# Reading a nanobody's interface with ribonuclease VapC

The target was ribonuclease VapC: MNGYLFDTDVISLLAPGRIAVPERFAVRVEELERSGQVYLSAVSIHELEKGVRRLDAKGATRKARSLESWLEQLVTRHADVILAVDAAVARVSGELEARAMSAGFNSGASDAMIAGTAHHHGLVLVTGNVRHFEPFGIAVTGVEGVGR

The binder began as this nanobody: QVQLVESGGGLVQPGGSLRLSCAASGFTSSRDLILLYGWFRQAPGQGLEAVAAIYTLLSVTYYADSVKGRFTISRDNSKNTLYLQMNSLRAEDTAVYYCAAARFPVDVESYDFDYWGQGTLVTVSS

Backbone model:
Amino acid sequence: MNGYLFDTDVISLLAPGRIAVPERFAVRVEELERSGQVYLSAVSIHELEKGVRRLDAKGATRKARSLESWLEQLVTRHADVILAVDAAVARVSGELEARAMSAGFNSGASDAMIAGTAHHHGLVLVTGNVRHFEPFGIAVTGVEGVGR
Amino acid sequence: QVQLVESGGGLVQPGGSLRLSCAASGFTSSRDLILLYGWFRQAPGQGLEAVAAIYTLLSVTYYADSVKGRFTISRDNSKNTLYLQMNSLRAEDTAVYYCAAARFPVDVESYDFDYWGQGTLVTVSS
């Protein structure tokens, strides 16, 4: 498999909003999607759903409904590229997490599962939090690298 | 939980400059990412007005028309600090200024922000 795994924060840039992302970034992502190079993690879908529900619980119901609709469309559109944490990915994720802990880093299970997904499938993880993923020793890049 | 603390407010003469700071703390996980920071202000008897905002992942900014060219929003990621540089201040800039943060993609509407500071008073007067 060749391509990119978008971390949750990067996926969130695709949500509807009135502050425009740079056109160069939007065009580049569209090109990658058309060529089958964009993958998502089921862990990110979990995190996005949680975020929408927490926003609704805080009383921002109109925004939550808009994001819920966007999330439903995202899942439908990317159904065949949302990668599960199956047994193989789980084993890779556990190995990476244990290695990071042995080196003195306290990485969370969600980060380890995202890193394990990217590593198992040979994908480059795209995230705004590059330093947090460095202890896993996986291929990772920042958002700015994708827009080139 | 994320906490925001503003500083740098005060009394300044028209035409003067002031820099507001907002220290962000209380991050417990990498999953507590803030995607949008903003500055809002509230003059006496007025509603909240969005002044400026910045996406954390891209260097994309928003400014209210009333402050464009005079105010600059910026961040220091190493210190988790948001800044508002206010130049060429006018009497109508007098307000309580609030720092705000959002974890999810939102517009610059006050109801879209999750975390708020306590506010810092800026008075522009002779």

The site on VapC combined an acidic cluster (Asp7, Glu47, Asp111), a largely hydrophobic patch (Val10, Leu13, Ile19, Val143), and a helical face where leucines lay among the basic Arg54, Lys58 and Lys63.

All structures and binding effects described here were computed, and none was measured. Numbering runs sequentially along each chain, without an antibody scheme. Each design changed the binder and was compared with the working design, the best so far, initially the starting sequence.

## Val106Tyr

Val106, in CDR3, rested against the target's Lys63. Replacing it with tyrosine left predicted binding about level. The ring met the same lysine and found no further partner, so its bulk apparently added little. Valine stayed.

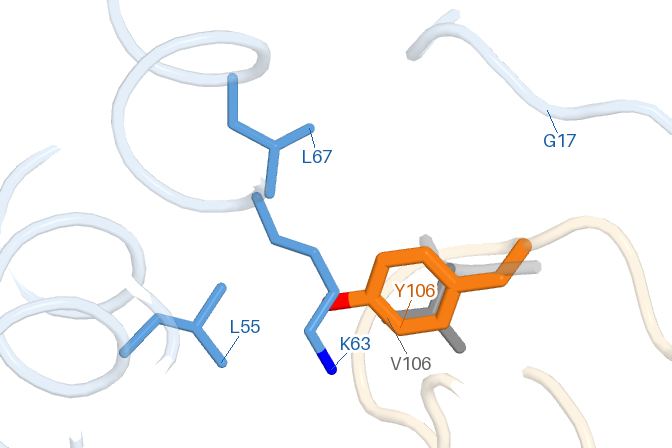
Val106Tyr beside Leu55, Lys63 and Leu67 of the target, with the old side chain gray, the new one orange and target residues blue. The close-ups each come from a single predicted structure, whose polar contacts are dashed; the text follows the consensus of the predictions, so the two can differ.

## Tyr55Phe and Glu109Arg

Tyr55 in CDR2 touched the target's Ile19 and hydrogen-bonded to its backbone, while Glu109 in CDR3 only grazed target Arg18. Computed binding hardly moved, and neither change was kept. Phe55 lacked the hydrogen bond but touched both Ile19 and Val21 of VapC, possibly an even trade. Arg109 found no lasting partner.

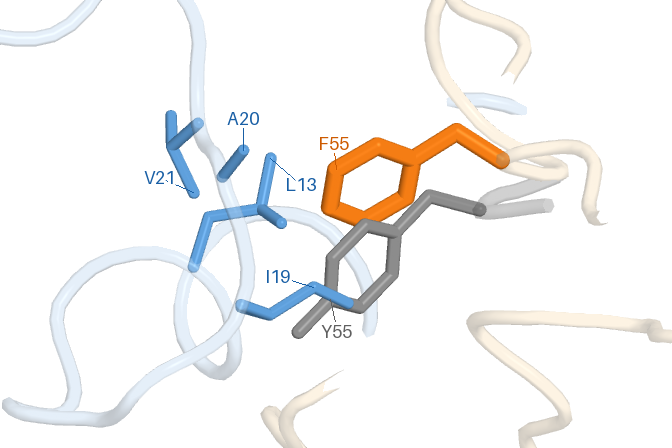
Tyr55Phe with target Leu13, Ile19 and Val21.

## Arg31Val

Arg31 in CDR1 formed salt bridges with the target's Asp7, Glu47 and Asp111 and a hydrogen bond with Thr8. Valine was predicted to diminish binding, so arginine remained. The variant could not be placed reliably on VapC, but a short, neutral side chain would presumably leave those acids unpaired.

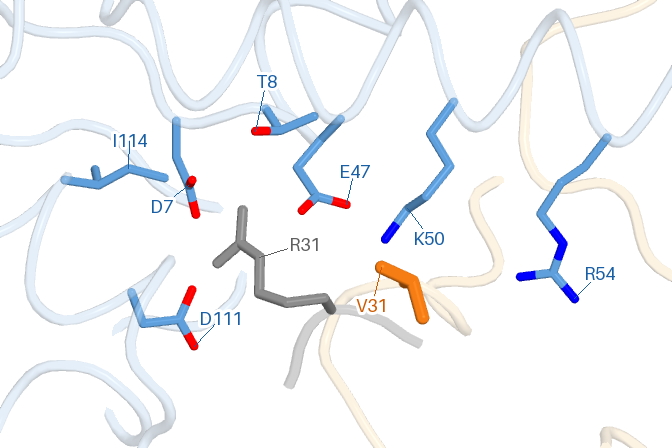
Arg31Val with target Asp7, Thr8, Glu47 and Asp111.

## Asp107Gln and Asp114Val

These CDR3 aspartates made salt bridges with the target, Asp107 to Arg18 and Asp114 to Lys58. With both replaced, computed binding went down, and the pair was dropped. No dependable model of the complex emerged. Lost charge pairing may have mattered, but neither change could be blamed individually.

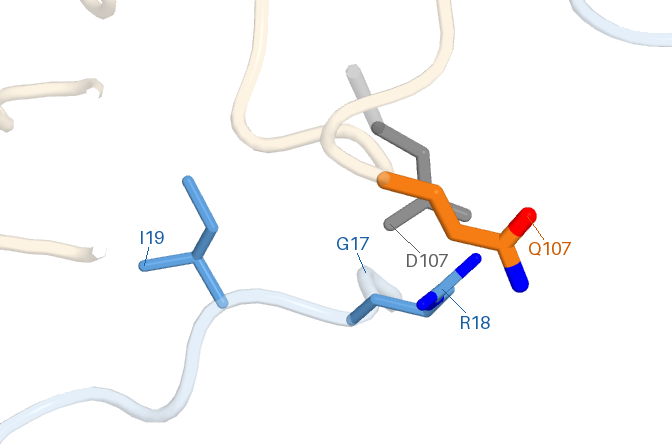
Asp107Gln with target Gly17, Arg18 and Ile19.

## Asp114Lys

This design reversed the charge of Asp114, the partner of target Lys58. It was predicted to diminish binding sharply and was set aside. Its binding geometry was uncertain, though a lysine here would probably be repelled by the target's basic face.

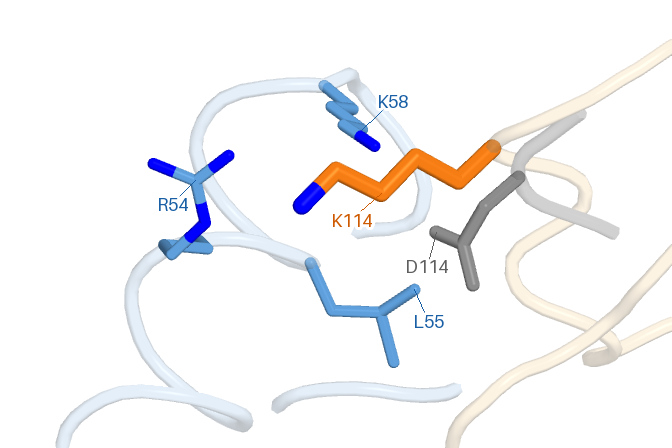
Asp114Lys laid onto the earlier design's pose, near target Arg54, Leu55 and Lys58.

## Leu33Phe

Leu33 in CDR1 lay against the target's Asp9. With phenylalanine, computed binding went up, and this became the working design. The ring spanned target Thr8, Asp9 and Ser12, suggesting that a broad side chain covered this helix better. Elsewhere, binder Leu35 reached target Leu13, and binder Arg103 no longer sat near the like charges of target Arg54 and Lys58.

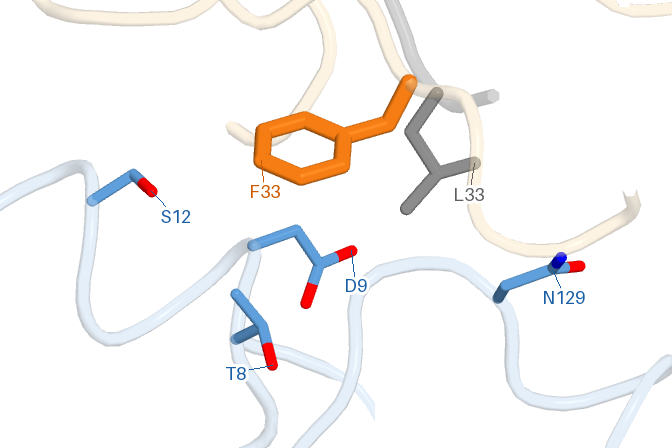
Leu33Phe with target Thr8, Asp9 and Ser12.

## Arg31Tyr and Asp107Ala

Arg31 still engaged the acidic cluster, and Asp107 paired with target Arg18. Together the changes were predicted to diminish binding, and they were discarded. Tyr31 lay along target Glu47, Lys50 and Gly51 and hydrogen-bonded to Arg54, while Ala107 merely brushed target Ile19. Salt bridges vanished at both positions, and either loss could have contributed.

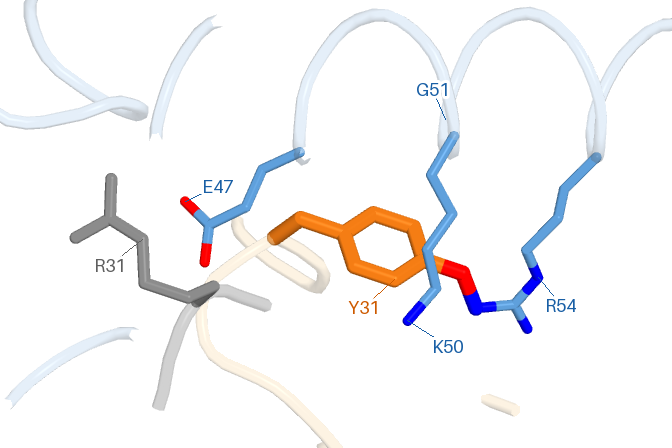
Arg31Tyr near target Glu47, Lys50 and Arg54, with the old binder laid onto the new pose.

## Arg31Leu

Here leucine alone replaced the arginine that bridged the target's acids and touched its Ser110. Computed binding went down steeply, so the working design stood. Leu31 contacted target Glu47 and Lys50 but offered no countercharge, and new hydrogen bonds elsewhere apparently could not compensate.

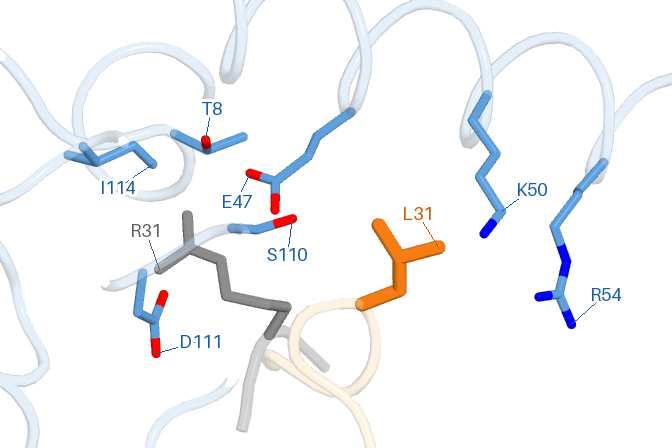
Arg31Leu with target Glu47, Lys50, Ser110 and Asp111.

## Leu36Met and Leu57Lys

Leu36 in CDR1 skimmed the target's Ile19, whereas Leu57 in CDR2 nestled among target Asp9, Leu13, Gly128 and Val143. The pair was predicted to diminish binding greatly and was rejected. Met36 remained peripheral. Lys57 retained only Gly128, adding a hydrogen bond to its backbone. Putting a charge into a mostly nonpolar niche was the likelier cause, although it was not tested alone.

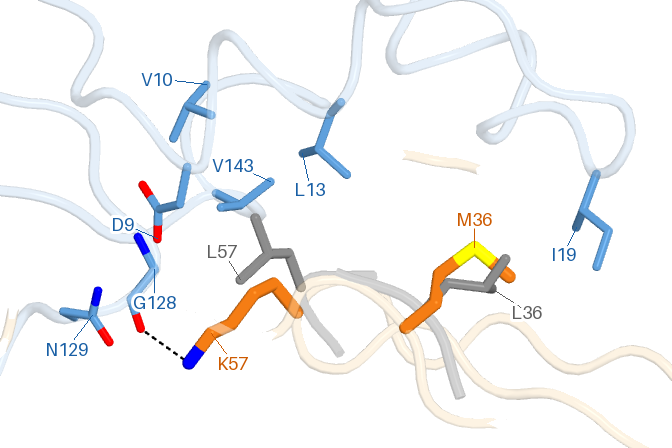
Leu57Lys and Leu36Met with target Leu13, Ile19, Gly128 and Val143.

## Phe33Tyr and Leu57Ile

Phe33 covered target Thr8, Asp9 and Ser12, and Leu57 occupied the niche beside target Leu13. Predicted binding was essentially unchanged, and the working design stayed. Tyr33 added a hydrogen bond to Ser12, and Ile57 reached target Val10. Binder Asp112 and Asp114, however, lost polar links to target Lys63, so gains and losses may have cancelled.

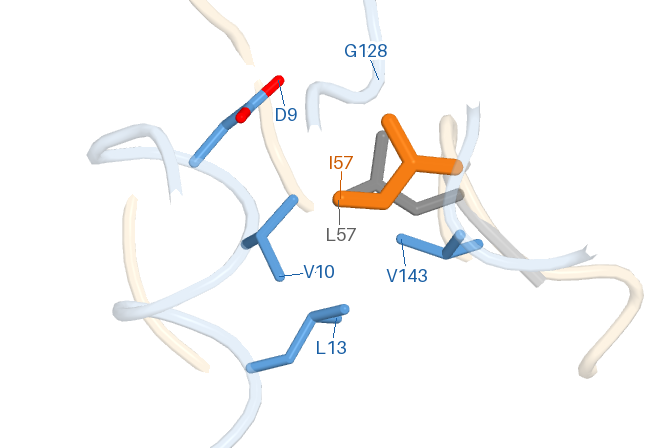
Leu57Ile with target Val10, Leu13 and Val143.

## Arg31Lys

This change preserved the positive charge facing target Asp7, Thr8, Glu47 and Asp111. Computed binding went down, and arginine was retained. Lys31 bridged Glu47 and Asp111 but missed Asp7 and Thr8. Arginine's flat guanidinium group donates hydrogen bonds across a wider span than lysine's amine, which probably explained why charge alone fell short.

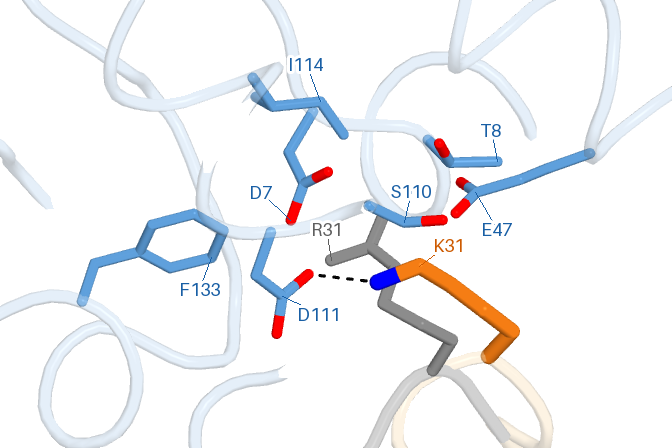
Arg31Lys with target Asp7, Thr8, Glu47 and Asp111.

## Leu57Ile and Leu58Ile

Next to Leu57 in its niche, Leu58 touched the target's Leu13, Val21 and Pro22. Making both isoleucine was predicted to boost binding, and both changes entered the working design. Ile57 added target Val10, while Ile58 exchanged target Val21 for Val143. Branching nearer the backbone may have fitted this patch better. Since Ile57 had also appeared in a neutral pair, each change's share remained unclear.

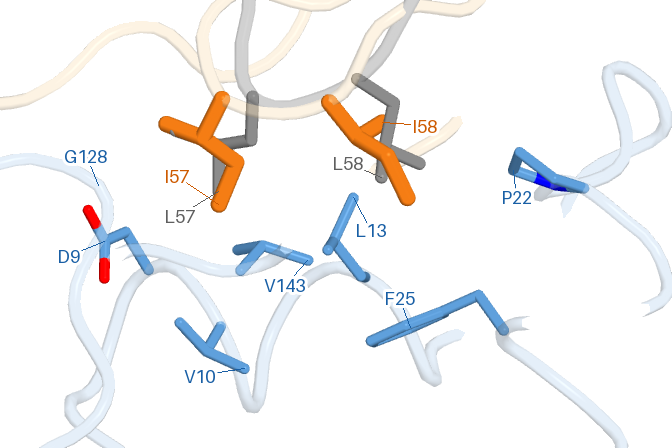
Leu57Ile and Leu58Ile with target Val10, Leu13, Pro22 and Val143.

## Leu36Val and Asp114Ile

Leu36 still scarcely reached target Ile19. Asp114 now formed a salt bridge with target Lys63, and its backbone hydrogen-bonded to target Lys58. Computed binding went up, and both changes were carried forward. Val36 had no persistent contact, while Ile114 settled against target Leu55 and Lys58. Lysine's hydrocarbon stem can offer nonpolar surface, so packing plausibly outweighed the lost salt bridge, though an indirect effect of Val36 could not be excluded.

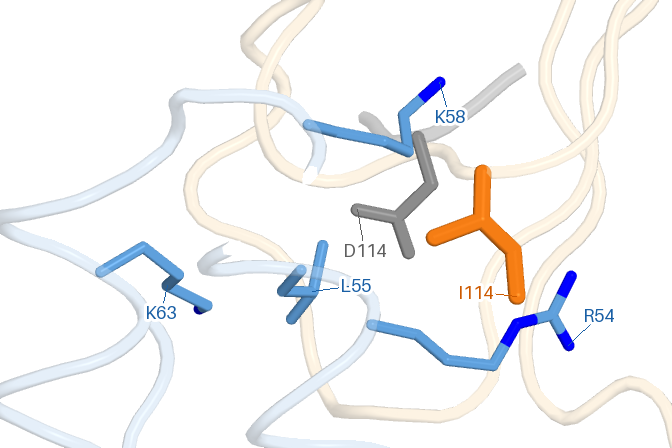
Asp114Ile with target Leu55, Lys58 and Lys63.

## Tyr55Leu and Phe104Tyr

Tyr55 touched target Leu13 and Ile19, bonding to the latter's backbone. Phe104 in CDR3 sat among target Leu48, Gly51, Leu55 and Leu67. This design was predicted to diminish binding and was not adopted. Leu55 of the binder kept only nonpolar contact with Ile19, and Tyr104 kept only Leu67. A hydroxyl may have been unwelcome among the leucines, but losing the ring at position 55 could also have mattered.

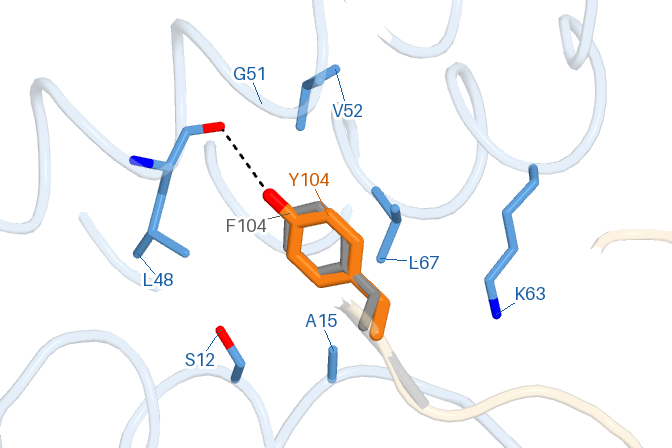
Phe104Tyr with target Leu48, Gly51 and Leu67.

## Phe113Thr

Phe113 in CDR3 made only glancing contact with target Lys58. With threonine, computed binding went down markedly, so phenylalanine stayed. Thr113 had no stable target partner, and the direct contacts did not explain so large an effect. The ring may have supported the binder's loops, since binder Arg31, Phe33 and Asp107 all lost some contact.

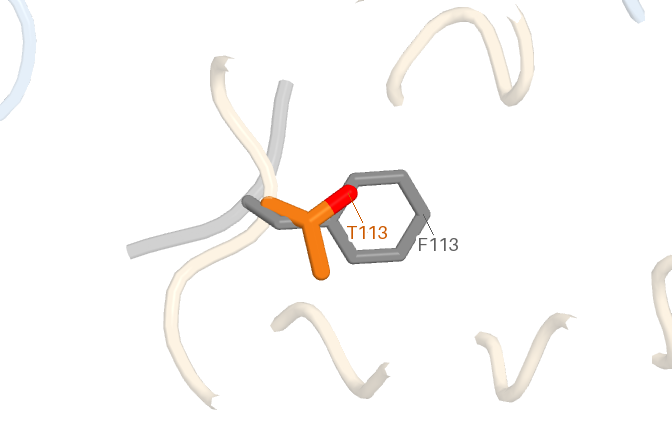
Phe113Thr, with no target residue near enough to be drawn.

## The resulting nanobody

The best design combined Leu33Phe, Leu36Val, Leu57Ile, Leu58Ile and Asp114Ile. Its computed binding was far above that of the start, and its interface was modelled with confidence.

Its sequence was: QVQLVESGGGLVQPGGSLRLSCAASGFTSSRDFILVYGWFRQAPGQGLEAVAAIYTIISVTYYADSVKGRFTISRDNSKNTLYLQMNSLRAEDTAVYYCAAARFPVDVESYDFIYWGQGTLVTVSS

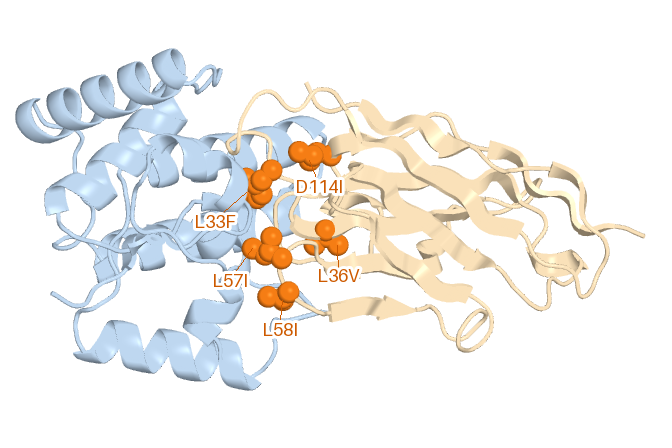
The whole final complex, with the target pale blue, the binder pale orange and side chains that differ from the start as orange spheres.

## What VapC wants from a binder

The predictions favored arginine at binder position 31, facing the acidic cluster, and an aromatic ring at 33 across the neighboring helix. They favored isoleucines together at 57 and 58 on the hydrophobic patch, and isoleucine at 114, alongside Val36, against the target's Leu55 and Lys58. Paired changes more tentatively supported keeping an aromatic residue at 55, phenylalanine at 104 and aspartate at 107.

They argued against replacing Arg31, even with lysine, and against a positive charge at 114 or, probably, 57. They also favored keeping Phe113, despite how little of the target it touched.